The binder covers a mostly helical face of an acyl carrier protein from an uncultured Mailhella species, where exposed hydrophobic side chains lie beside several acidic ones. Every structure and binding effect described here is inferred by computation, and none has been observed.

Target sequence: MNKEKQVYSLLSDILGKDAEYLKSHASETGLWDSLKRIELVFALEEQFEVTFSPAQIAELKTVQNILDIVGKA

The binder is a nanobody of 116 residues, numbered sequentially along the chain rather than by an antibody scheme.

Starting sequence: EVQLVESGGGQVETGGSLRLSCQASGSPISLYFVAWFRQRPGKEREFVATIFRRDGATTYGSSVKGRFTISRDNAKSTVYLQMNSLKPEDTAVYYCYAYRNRKGSWGQGTQVTVSS

Modelled complex:
């Protein structure tokens, strides 16, 4: 399973939205609030063994942001 | 299942200090990603500080940076929030949150009141 597919599966579980919806909205902001953002950070760090910097957490606003960070791990 | 109990809240004057504790039972705190949130009067819960399980790195909300410090004592199964230079806008209920295996658990909260 590639990382991108794993990211969409994780986001779908946490946000309660279809993976296809998330793909079509990958550059959109507003898909999660600040509480959900921290939940996403924890889930992503747990699953992909990445570490988010304070700046990355503050700017974690789009699915594309997540894909960029996870893709470099 | 982890249970979290916050303590250490209270009333303090502007410029004062408090240390909050979040003690875990039912499971060791070392297994969890841990964060502090707060809910100010009339506001939604907002992020305060977190300590990441993997490398112990810490992150703070901009309004508390430089004044608050999160730390962990795995032997006591406890996470702390040292709050210095307190301001009236820090008045809130402070909540401990622990996350593992795609599930989060909240403590009951502890009230912090900072008077002018």
């Amino acid at each position: 399973m590639n990382k991108e597919k794993q990211v969409y599966s994780l986001l779908s579980d946490i946000l309660g939205k279809d993976a296809e919806y998330l793909k079509s909205h990958a550059s959109e902001t507003g898909l999660w609030d600040s509480l959900k953002r921290i939940e996403l950070v924890f889930a992503l760090e747990e699953q992909f063994e990445v570490t988010f910097s304070p700046a990355q957490i503050a700017e974690l606003k789009t699915v594309q942001n997540i894909l960029d960070i996870v893709g470099k791990a | 299942e982890v249970q979290l109990v916050e303590s250490g809240g209270g009333q303090v004057e502007t410029g004062g200090s408090l240390r909050l504790s979040c003690q875990a039972s039912g499971s060791p705190i070392s297994l969890y990603f841990v964060a502090w949130f707060r809910q100010r009067p009339g506001k939604e819960r907002e992020f305060v500080a977190t300590i990441f399980r993997r490398d112990g790195a810490t992150t703070y909300g901009s309004s508390v940076k430089g004044r608050f410090t999160i730390s962990r004592d795995n032997a006591k199964s406890t996470v702390y929030l040292q709050m210095n230079s307190l301001k009236p806008e820090d008045t809130a209920v402070y909540y401990c949150y622990a996350y593992r295996n795609r599930k989060g658990s909240w403590g009951q909260g502890t009230q912090v009141t900072v008077s002018s």

At the outset, the binder's Phe33, Ala35, Thr50, Phe52, Tyr97 and Tyr99 surround the target's Phe42. Framework residues cover the target's Leu35 and Ile38, while the CDR3 loop reaches its Glu46 and Gln47. Each design is compared with the parent sequence, meaning the best one so far.

## Design 1: position 50

With isoleucine in place of Thr50, in CDR2, the binder is predicted to hold the target about as tightly as the parent sequence does. Threonine rests against the target's Phe42, and isoleucine keeps that contact while also reaching Ile38. The added hydrophobic contact brings no evident benefit, so threonine stays.

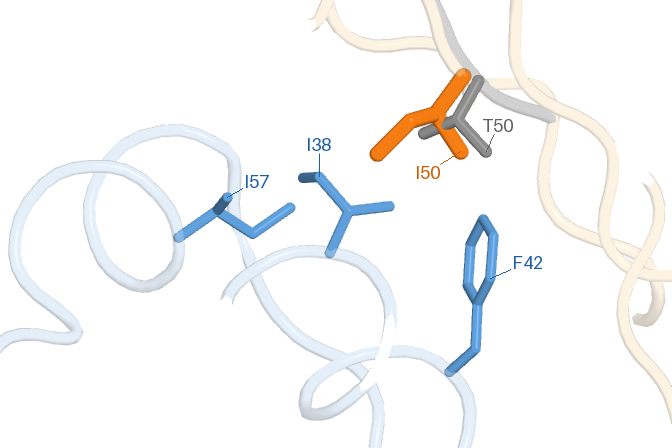
Isoleucine in place of Thr50 near the target's Ile38, Phe42 and Ile57, with the old side chain gray, the new one orange and target residues blue. Throughout, dashed lines are the polar contacts of just the one model drawn; a bond that most other predictions lack is treated as absent in the text.

## Design 2: position 59

The prediction for phenylalanine in place of Thr59, also in CDR2, is improved binding. Threonine touches the target's Pro54 and Ile57; the ring keeps both and extends to Ile38 and Ala58. Covering more of this nonpolar patch probably explains the gain, even though the binder's Arg102 slips off the target's Leu10. Phe59 is carried forward.

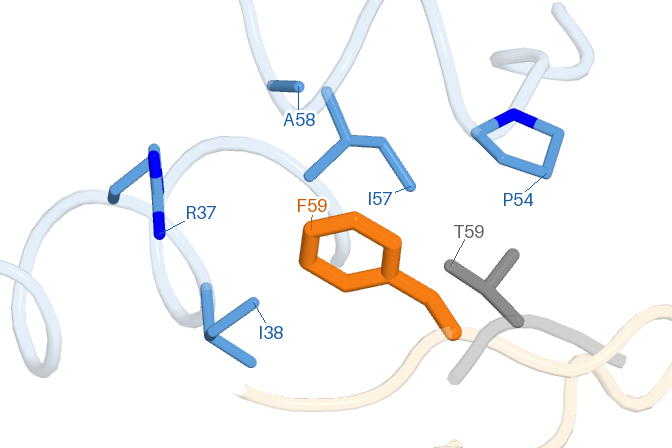
Phenylalanine in place of Thr59, with the target's Arg37, Ile38, Pro54, Ile57 and Ala58.

## Design 3: position 34

When isoleucine in place of Val34 is assessed, the variant is expected to bind about as strongly as the parent sequence. Either side chain at this CDR1 position only grazes the target's Phe42, so the extra carbon seems to have little to act on. Valine is retained.

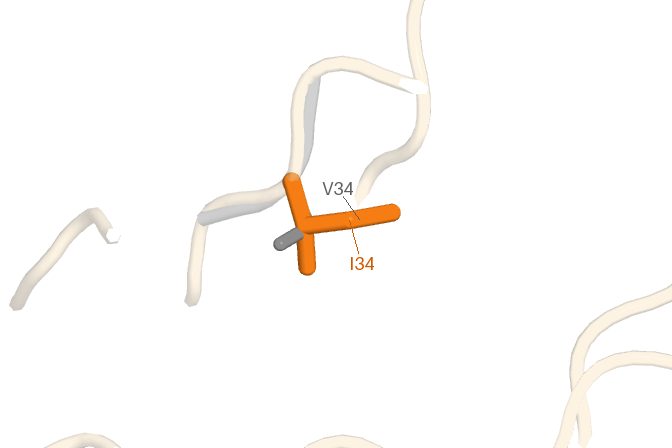
Isoleucine in place of Val34, with no target residue near enough to be drawn.

## Design 4: position 54

A binder with histidine in place of Arg54, in CDR2, has much the same predicted affinity as the parent sequence. Arginine lies against the target's Glu49, whereas the shorter histidine finds no lasting partner. That contact at the rim of the interface appears dispensable, and the edit is not kept.

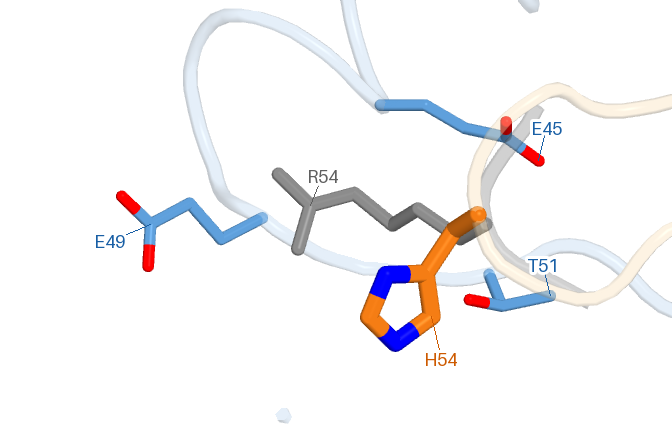
Histidine in place of Arg54, beside the target's Glu45, Glu49 and Thr51.

## Design 5: positions 52 and 102

For lysine in place of Phe52 together with tyrosine in place of Arg102, the computed result is impaired binding. The binder's Phe52, in CDR2, lies against the target's Val41, Phe42, Glu45 and Ile57. Lysine instead forms a salt bridge with Glu45, touches Thr51 and hydrogen-bonds to the backbone of the target's own Phe52.

In CDR3, tyrosine gives up arginine's salt bridge to the target's Asp13, keeps the hydrogen bonds to Glu46 and Gln47, and leans on Leu10 and Gln47. Lost hydrophobic packing at position 52 is a plausible cost, but the edits cannot be separated, and both are dropped.

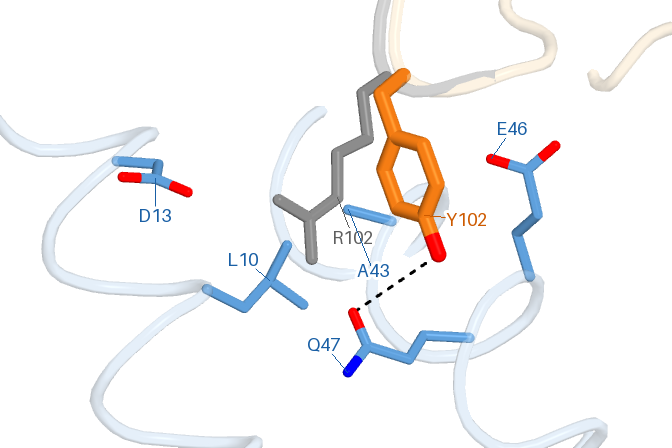
Tyrosine in place of Arg102, with the target's Leu10, Asp13, Ala43, Glu46 and Gln47.

## Design 6: position 97

Aspartate in place of Tyr97, in CDR3, gives a variant predicted to bind less strongly than the parent sequence. Tyrosine packs against the target's Phe42, while aspartate makes no stable contact. Losing the ring probably matters, and a negative charge is an unpromising neighbor for the target's Glu39. Tyrosine stays.

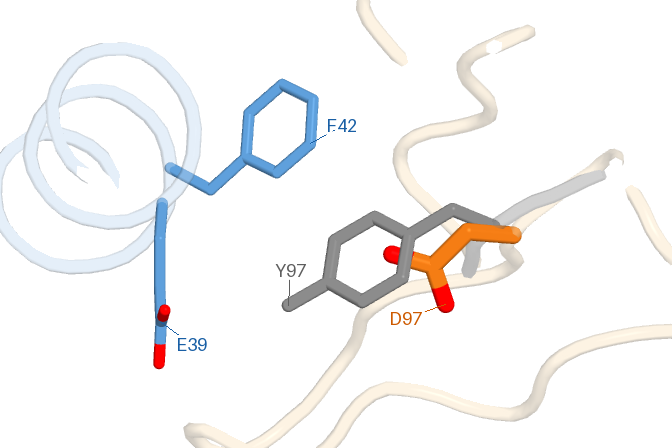
Aspartate in place of Tyr97, near the target's Glu39 and Phe42.

## Design 7: positions 100 and 102

With glycine in place of Arg100 and valine in place of Arg102, the modelled binder holds the target far less tightly than the parent sequence. Position 100 only brushes the target's Glu46, before and after. Valine keeps the backbone hydrogen bond to Glu46 but loses arginine's links to Asp13 and Gln47. Meanwhile the binder's Tyr99 gains contact with Glu46 as its Phe33 loses it.

Removing positive charge beside an acidic surface could hurt, as could a more flexible CDR3 with glycine in it. Neither edit can be blamed alone, and neither is kept.

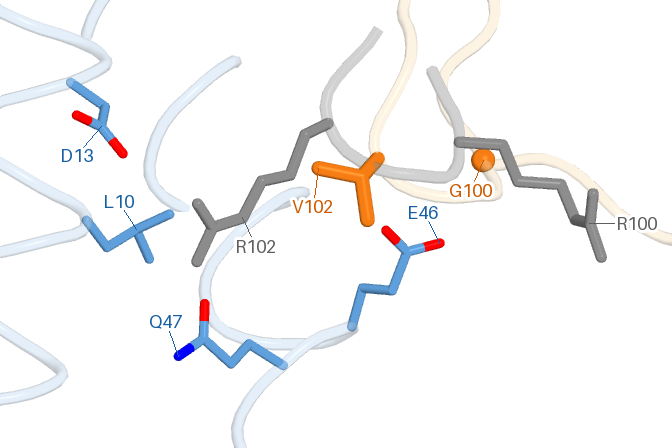
Glycine in place of Arg100 and valine in place of Arg102, with the target's Leu10, Asp13, Glu46 and Gln47.

## Design 8: positions 52 and 99

The prediction for methionine in place of Phe52 plus leucine in place of Tyr99 is severely impaired binding. In the parent sequence both rings touch the target's Phe42, and Tyr99, in CDR3, also covers Ala43. The variant cannot be placed reliably on the target, so there are no new contacts to explain the loss or to divide it between the edits. Both are discarded.

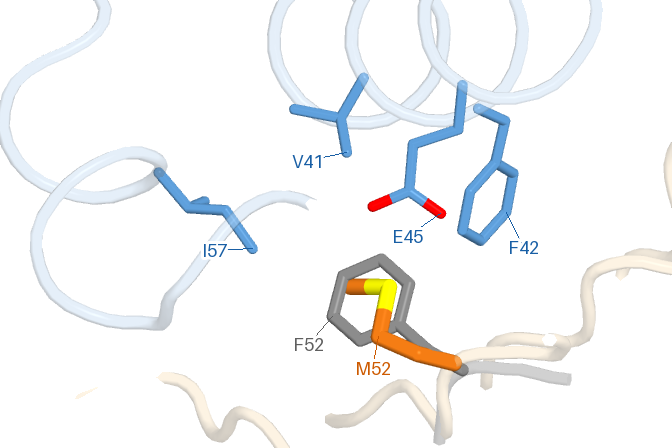
Methionine in place of Phe52, with the target's Val41, Phe42, Glu45 and Ile57.

## Design 9: position 99

Assessed with arginine in place of Tyr99, the binder is expected to bind far less strongly than the parent sequence. Arginine still reaches the target's Phe42 but trades Ala43 for Glu39, which the binder's Tyr97 now also touches and hydrogen-bonds to. The binder's Arg102 regains Leu10 but loses its backbone hydrogen bond to Glu46. A positive charge looks attractive among these glutamates, yet it apparently cannot replace the flat ring. Tyr99 remains.

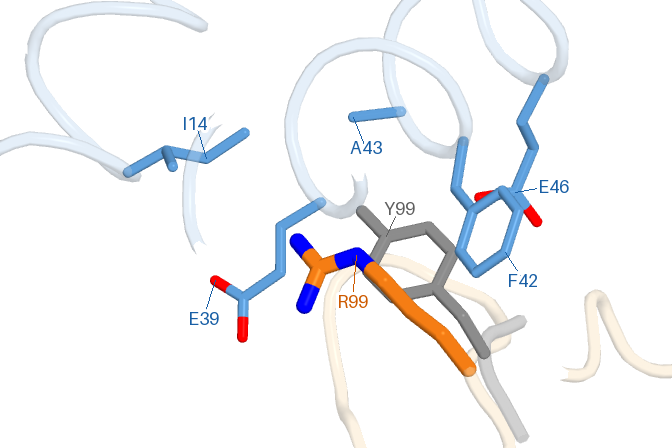
Arginine in place of Tyr99, with the target's Glu39, Phe42, Ala43 and Glu46.

## Design 10: position 99

The variant with isoleucine in place of Tyr99 is predicted to bind far less tightly than the parent sequence and is set aside. Where tyrosine covers the target's Phe42 and Ala43, isoleucine yields no trustworthy arrangement of the complex. Taken with the arginine and leucine designs, this suggests that the site needs tyrosine's shape, and perhaps its hydroxyl, beyond simple hydrophobicity.

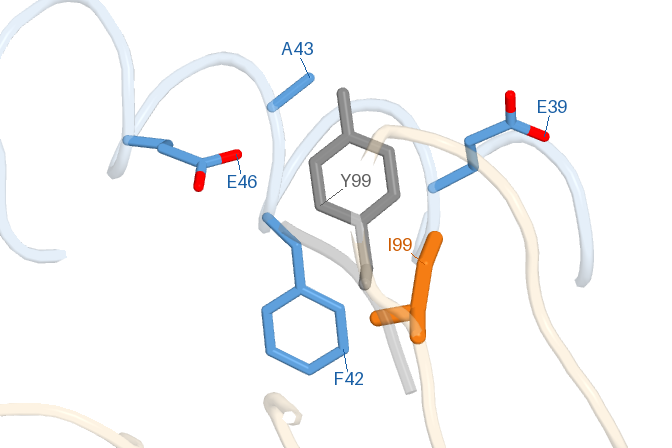
Isoleucine in place of Tyr99, with the target's Glu39, Phe42, Ala43 and Glu46.

## Design 11: positions 33 and 102

For tryptophan in place of Phe33 with lysine in place of Arg102, the computed result is improved binding. In CDR1, tryptophan keeps phenylalanine's packing on the target's Phe42, Glu45 and Glu46 and adds a hydrogen bond to Glu45, something its ring NH makes possible. Lysine retains only the backbone hydrogen bond to Glu46, letting go of Asp13 and Gln47.

Elsewhere, the binder's Arg45 meets the target's Leu35, its Phe47 backbone bonds to Ser34, and its Tyr99 bonds to Glu46. The gain belongs to the pair of edits, and both are carried forward.

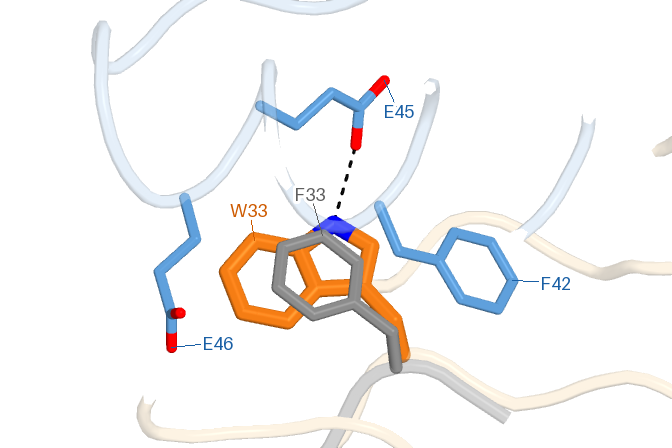
Tryptophan in place of Phe33, with the target's Phe42, Glu45 and Glu46.

## Design 12: position 33

With isoleucine in place of Trp33, the variant is expected to bind far less strongly than the parent sequence. Isoleucine still touches the target's Phe42 but loses Glu45 and Glu46, hydrogen bond included, and the binder's Arg45 leaves Leu35. A short, nonpolar side chain seems unable to span this stretch of helix, so tryptophan stays.

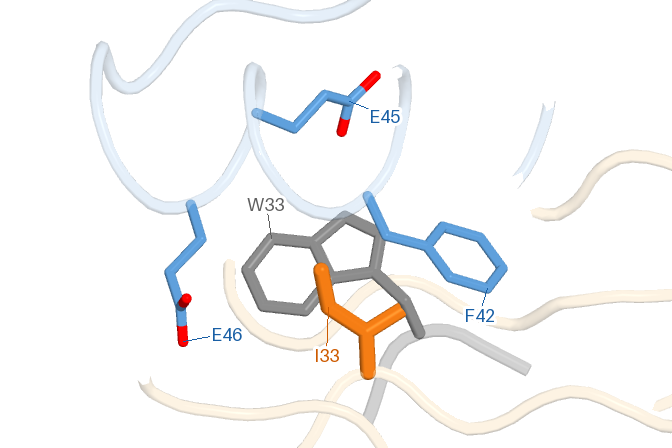
Isoleucine in place of Trp33, with the target's Phe42, Glu45 and Glu46.

## Design 13: position 52

A binder with leucine in place of Phe52 is predicted to hold the target more tightly than the parent sequence. By now the phenylalanine touches only the target's Glu45 and Ile57, and leucine keeps just Ile57. Its neighbors gain, however: the binder's Thr50 packs against Phe42, Arg54 against Glu49 and Asp55 against Thr51. A more compact hydrophobic residue may let CDR2 settle closer beside Trp33. Leu52 is carried forward.

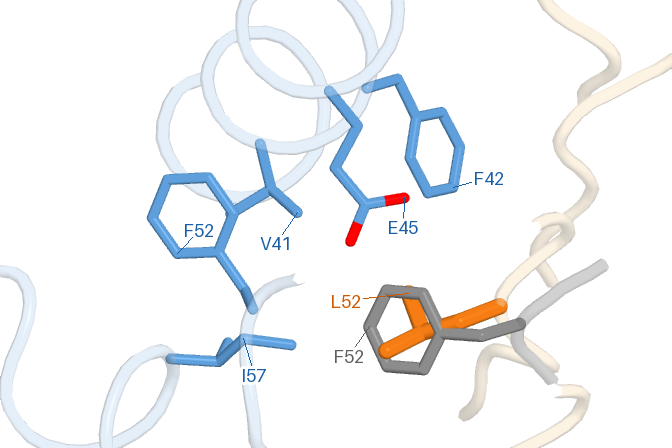
Leucine in place of the binder's Phe52, with the target's Val41, Phe42, Glu45, Phe52 and Ile57.

## Design 14: positions 33 and 102

The prediction for asparagine in place of Trp33 with arginine in place of Lys102 is impaired binding. Asparagine keeps the contact with the target's Phe42 and the hydrogen bond to Glu45, but no longer packs along Glu45 and Glu46. Arginine adds a salt bridge to Asp13, a hydrogen bond to Gln47 and contact with Leu10.

The binder's Leu52 and Arg54 pick up Phe42 and Glu45 respectively, while its Arg45 and Phe47 release Leu35 and Ser34. The new contacts apparently do not offset the losses, and the pair is dropped.

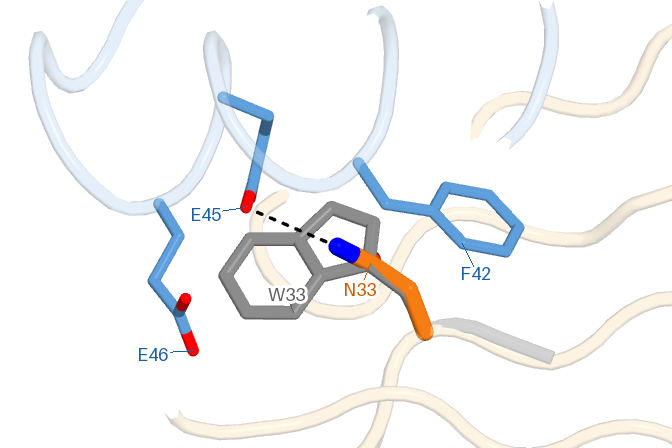
Asparagine in place of Trp33, with the target's Phe42, Glu45 and Glu46.

## Design 15: position 97

When alanine in place of Tyr97 is assessed, the modelled variant binds far less strongly than the parent sequence. Alanine cannot reach the target's Phe42. The binder's Thr50 also loses Phe42, Tyr99 shifts its packing from Glu46 to Glu39, and Lys102 meets Leu10. Since neutral alanine and charged aspartate both fare poorly, the missing ring is the likely common cause. Tyr97 is retained.

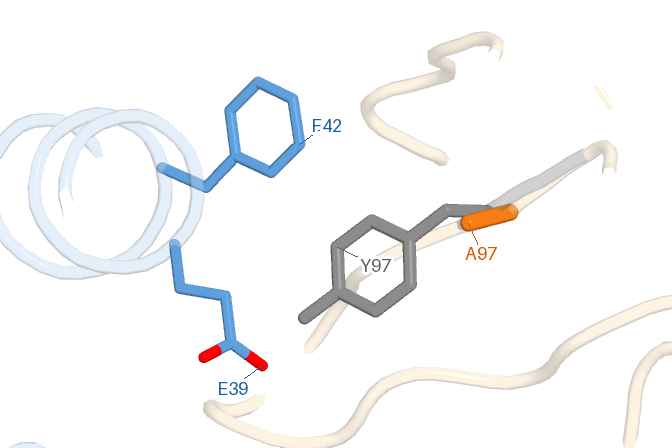
Alanine in place of Tyr97, near the target's Glu39 and Phe42.

## Design 16: position 33

With asparagine in place of Trp33 as the only edit, the binder is predicted to hold the target less tightly than the parent sequence. Asparagine again keeps Phe42 and the Glu45 hydrogen bond but loses the packing along both glutamates. The surrounding shifts of design 14 recur, and the binder's Arg53 forms a salt bridge with Glu45.

This edit is thus enough to lower predicted affinity. Asparagine costs less than isoleucine did in an earlier parent sequence, which suggests that both the hydrogen bond and the broad ring contribute. Tryptophan stays.

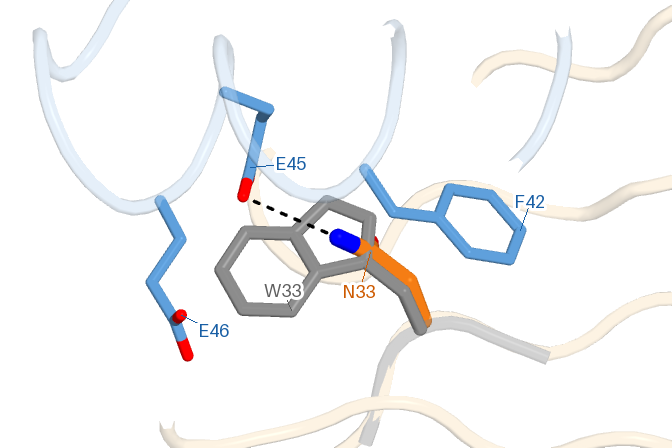
Asparagine in place of Trp33 as a single edit, with the target's Phe42, Glu45 and Glu46.

## Design 17: position 100

For histidine in place of Arg100, the computed result is essentially unaltered binding. Both residues merely skim the target's Glu46. The binder's Leu52 gains Phe42, and its Arg54 swaps a hydrogen bond to the Glu45 backbone for packing against that residue. Arginine's charge seems unnecessary here, but histidine offers no advantage and is not kept.

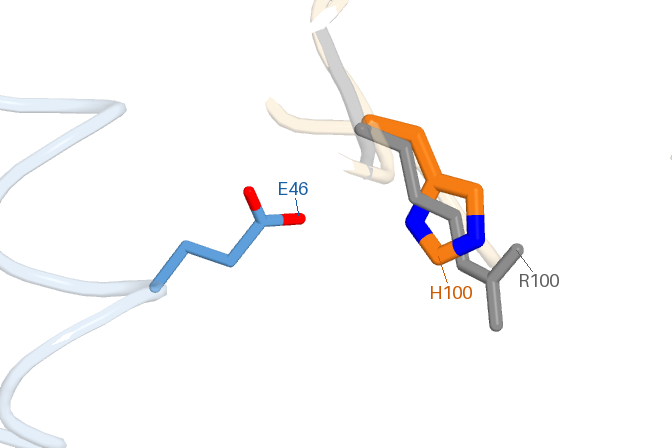
Histidine in place of Arg100, beside the target's Glu46.

## What this target wants from a binder

The best sequence overall is design 13, which carries Trp33, Leu52, Phe59 and Lys102. Its interface is modelled with confidence, and it is predicted to bind far better than the starting nanobody.

Final sequence: EVQLVESGGGQVETGGSLRLSCQASGSPISLYWVAWFRQRPGKEREFVATILRRDGATFYGSSVKGRFTISRDNAKSTVYLQMNSLKPEDTAVYYCYAYRNKKGSWGQGTQVTVSS

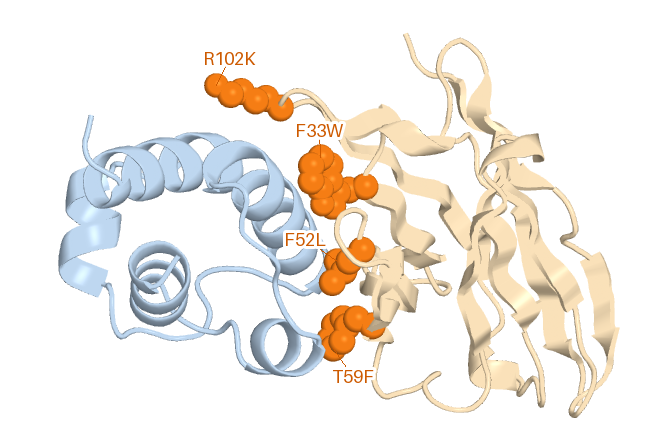
The final complex, with the target pale blue, the binder pale orange and side chains that differ from the start shown as orange spheres.

The predictions favor a cluster of aromatic binder residues around the target's Phe42. Tyr97 packs against it, while Trp33 and Tyr99 both cover it and hydrogen-bond to Glu45 and Glu46 respectively. They also favor a large hydrophobic ring at binder position 59, over the target's Pro54, Ile57 and Ala58, and a compact leucine at position 52, against Ile57. The framework's Phe37, Phe47 and Trp106 cover the target's Leu35 and Ile38 region, though no edit tests them.

Binder positions 34, 50, 54 and 100 tolerate the substitutions tried. At position 102, lysine serves alongside Trp33 without any salt bridge to the target's Asp13. The predictions argue against small or aliphatic replacements for the rings at positions 33, 97 and 99, and against exchanging central packing for charge, however acidic the target's surface looks.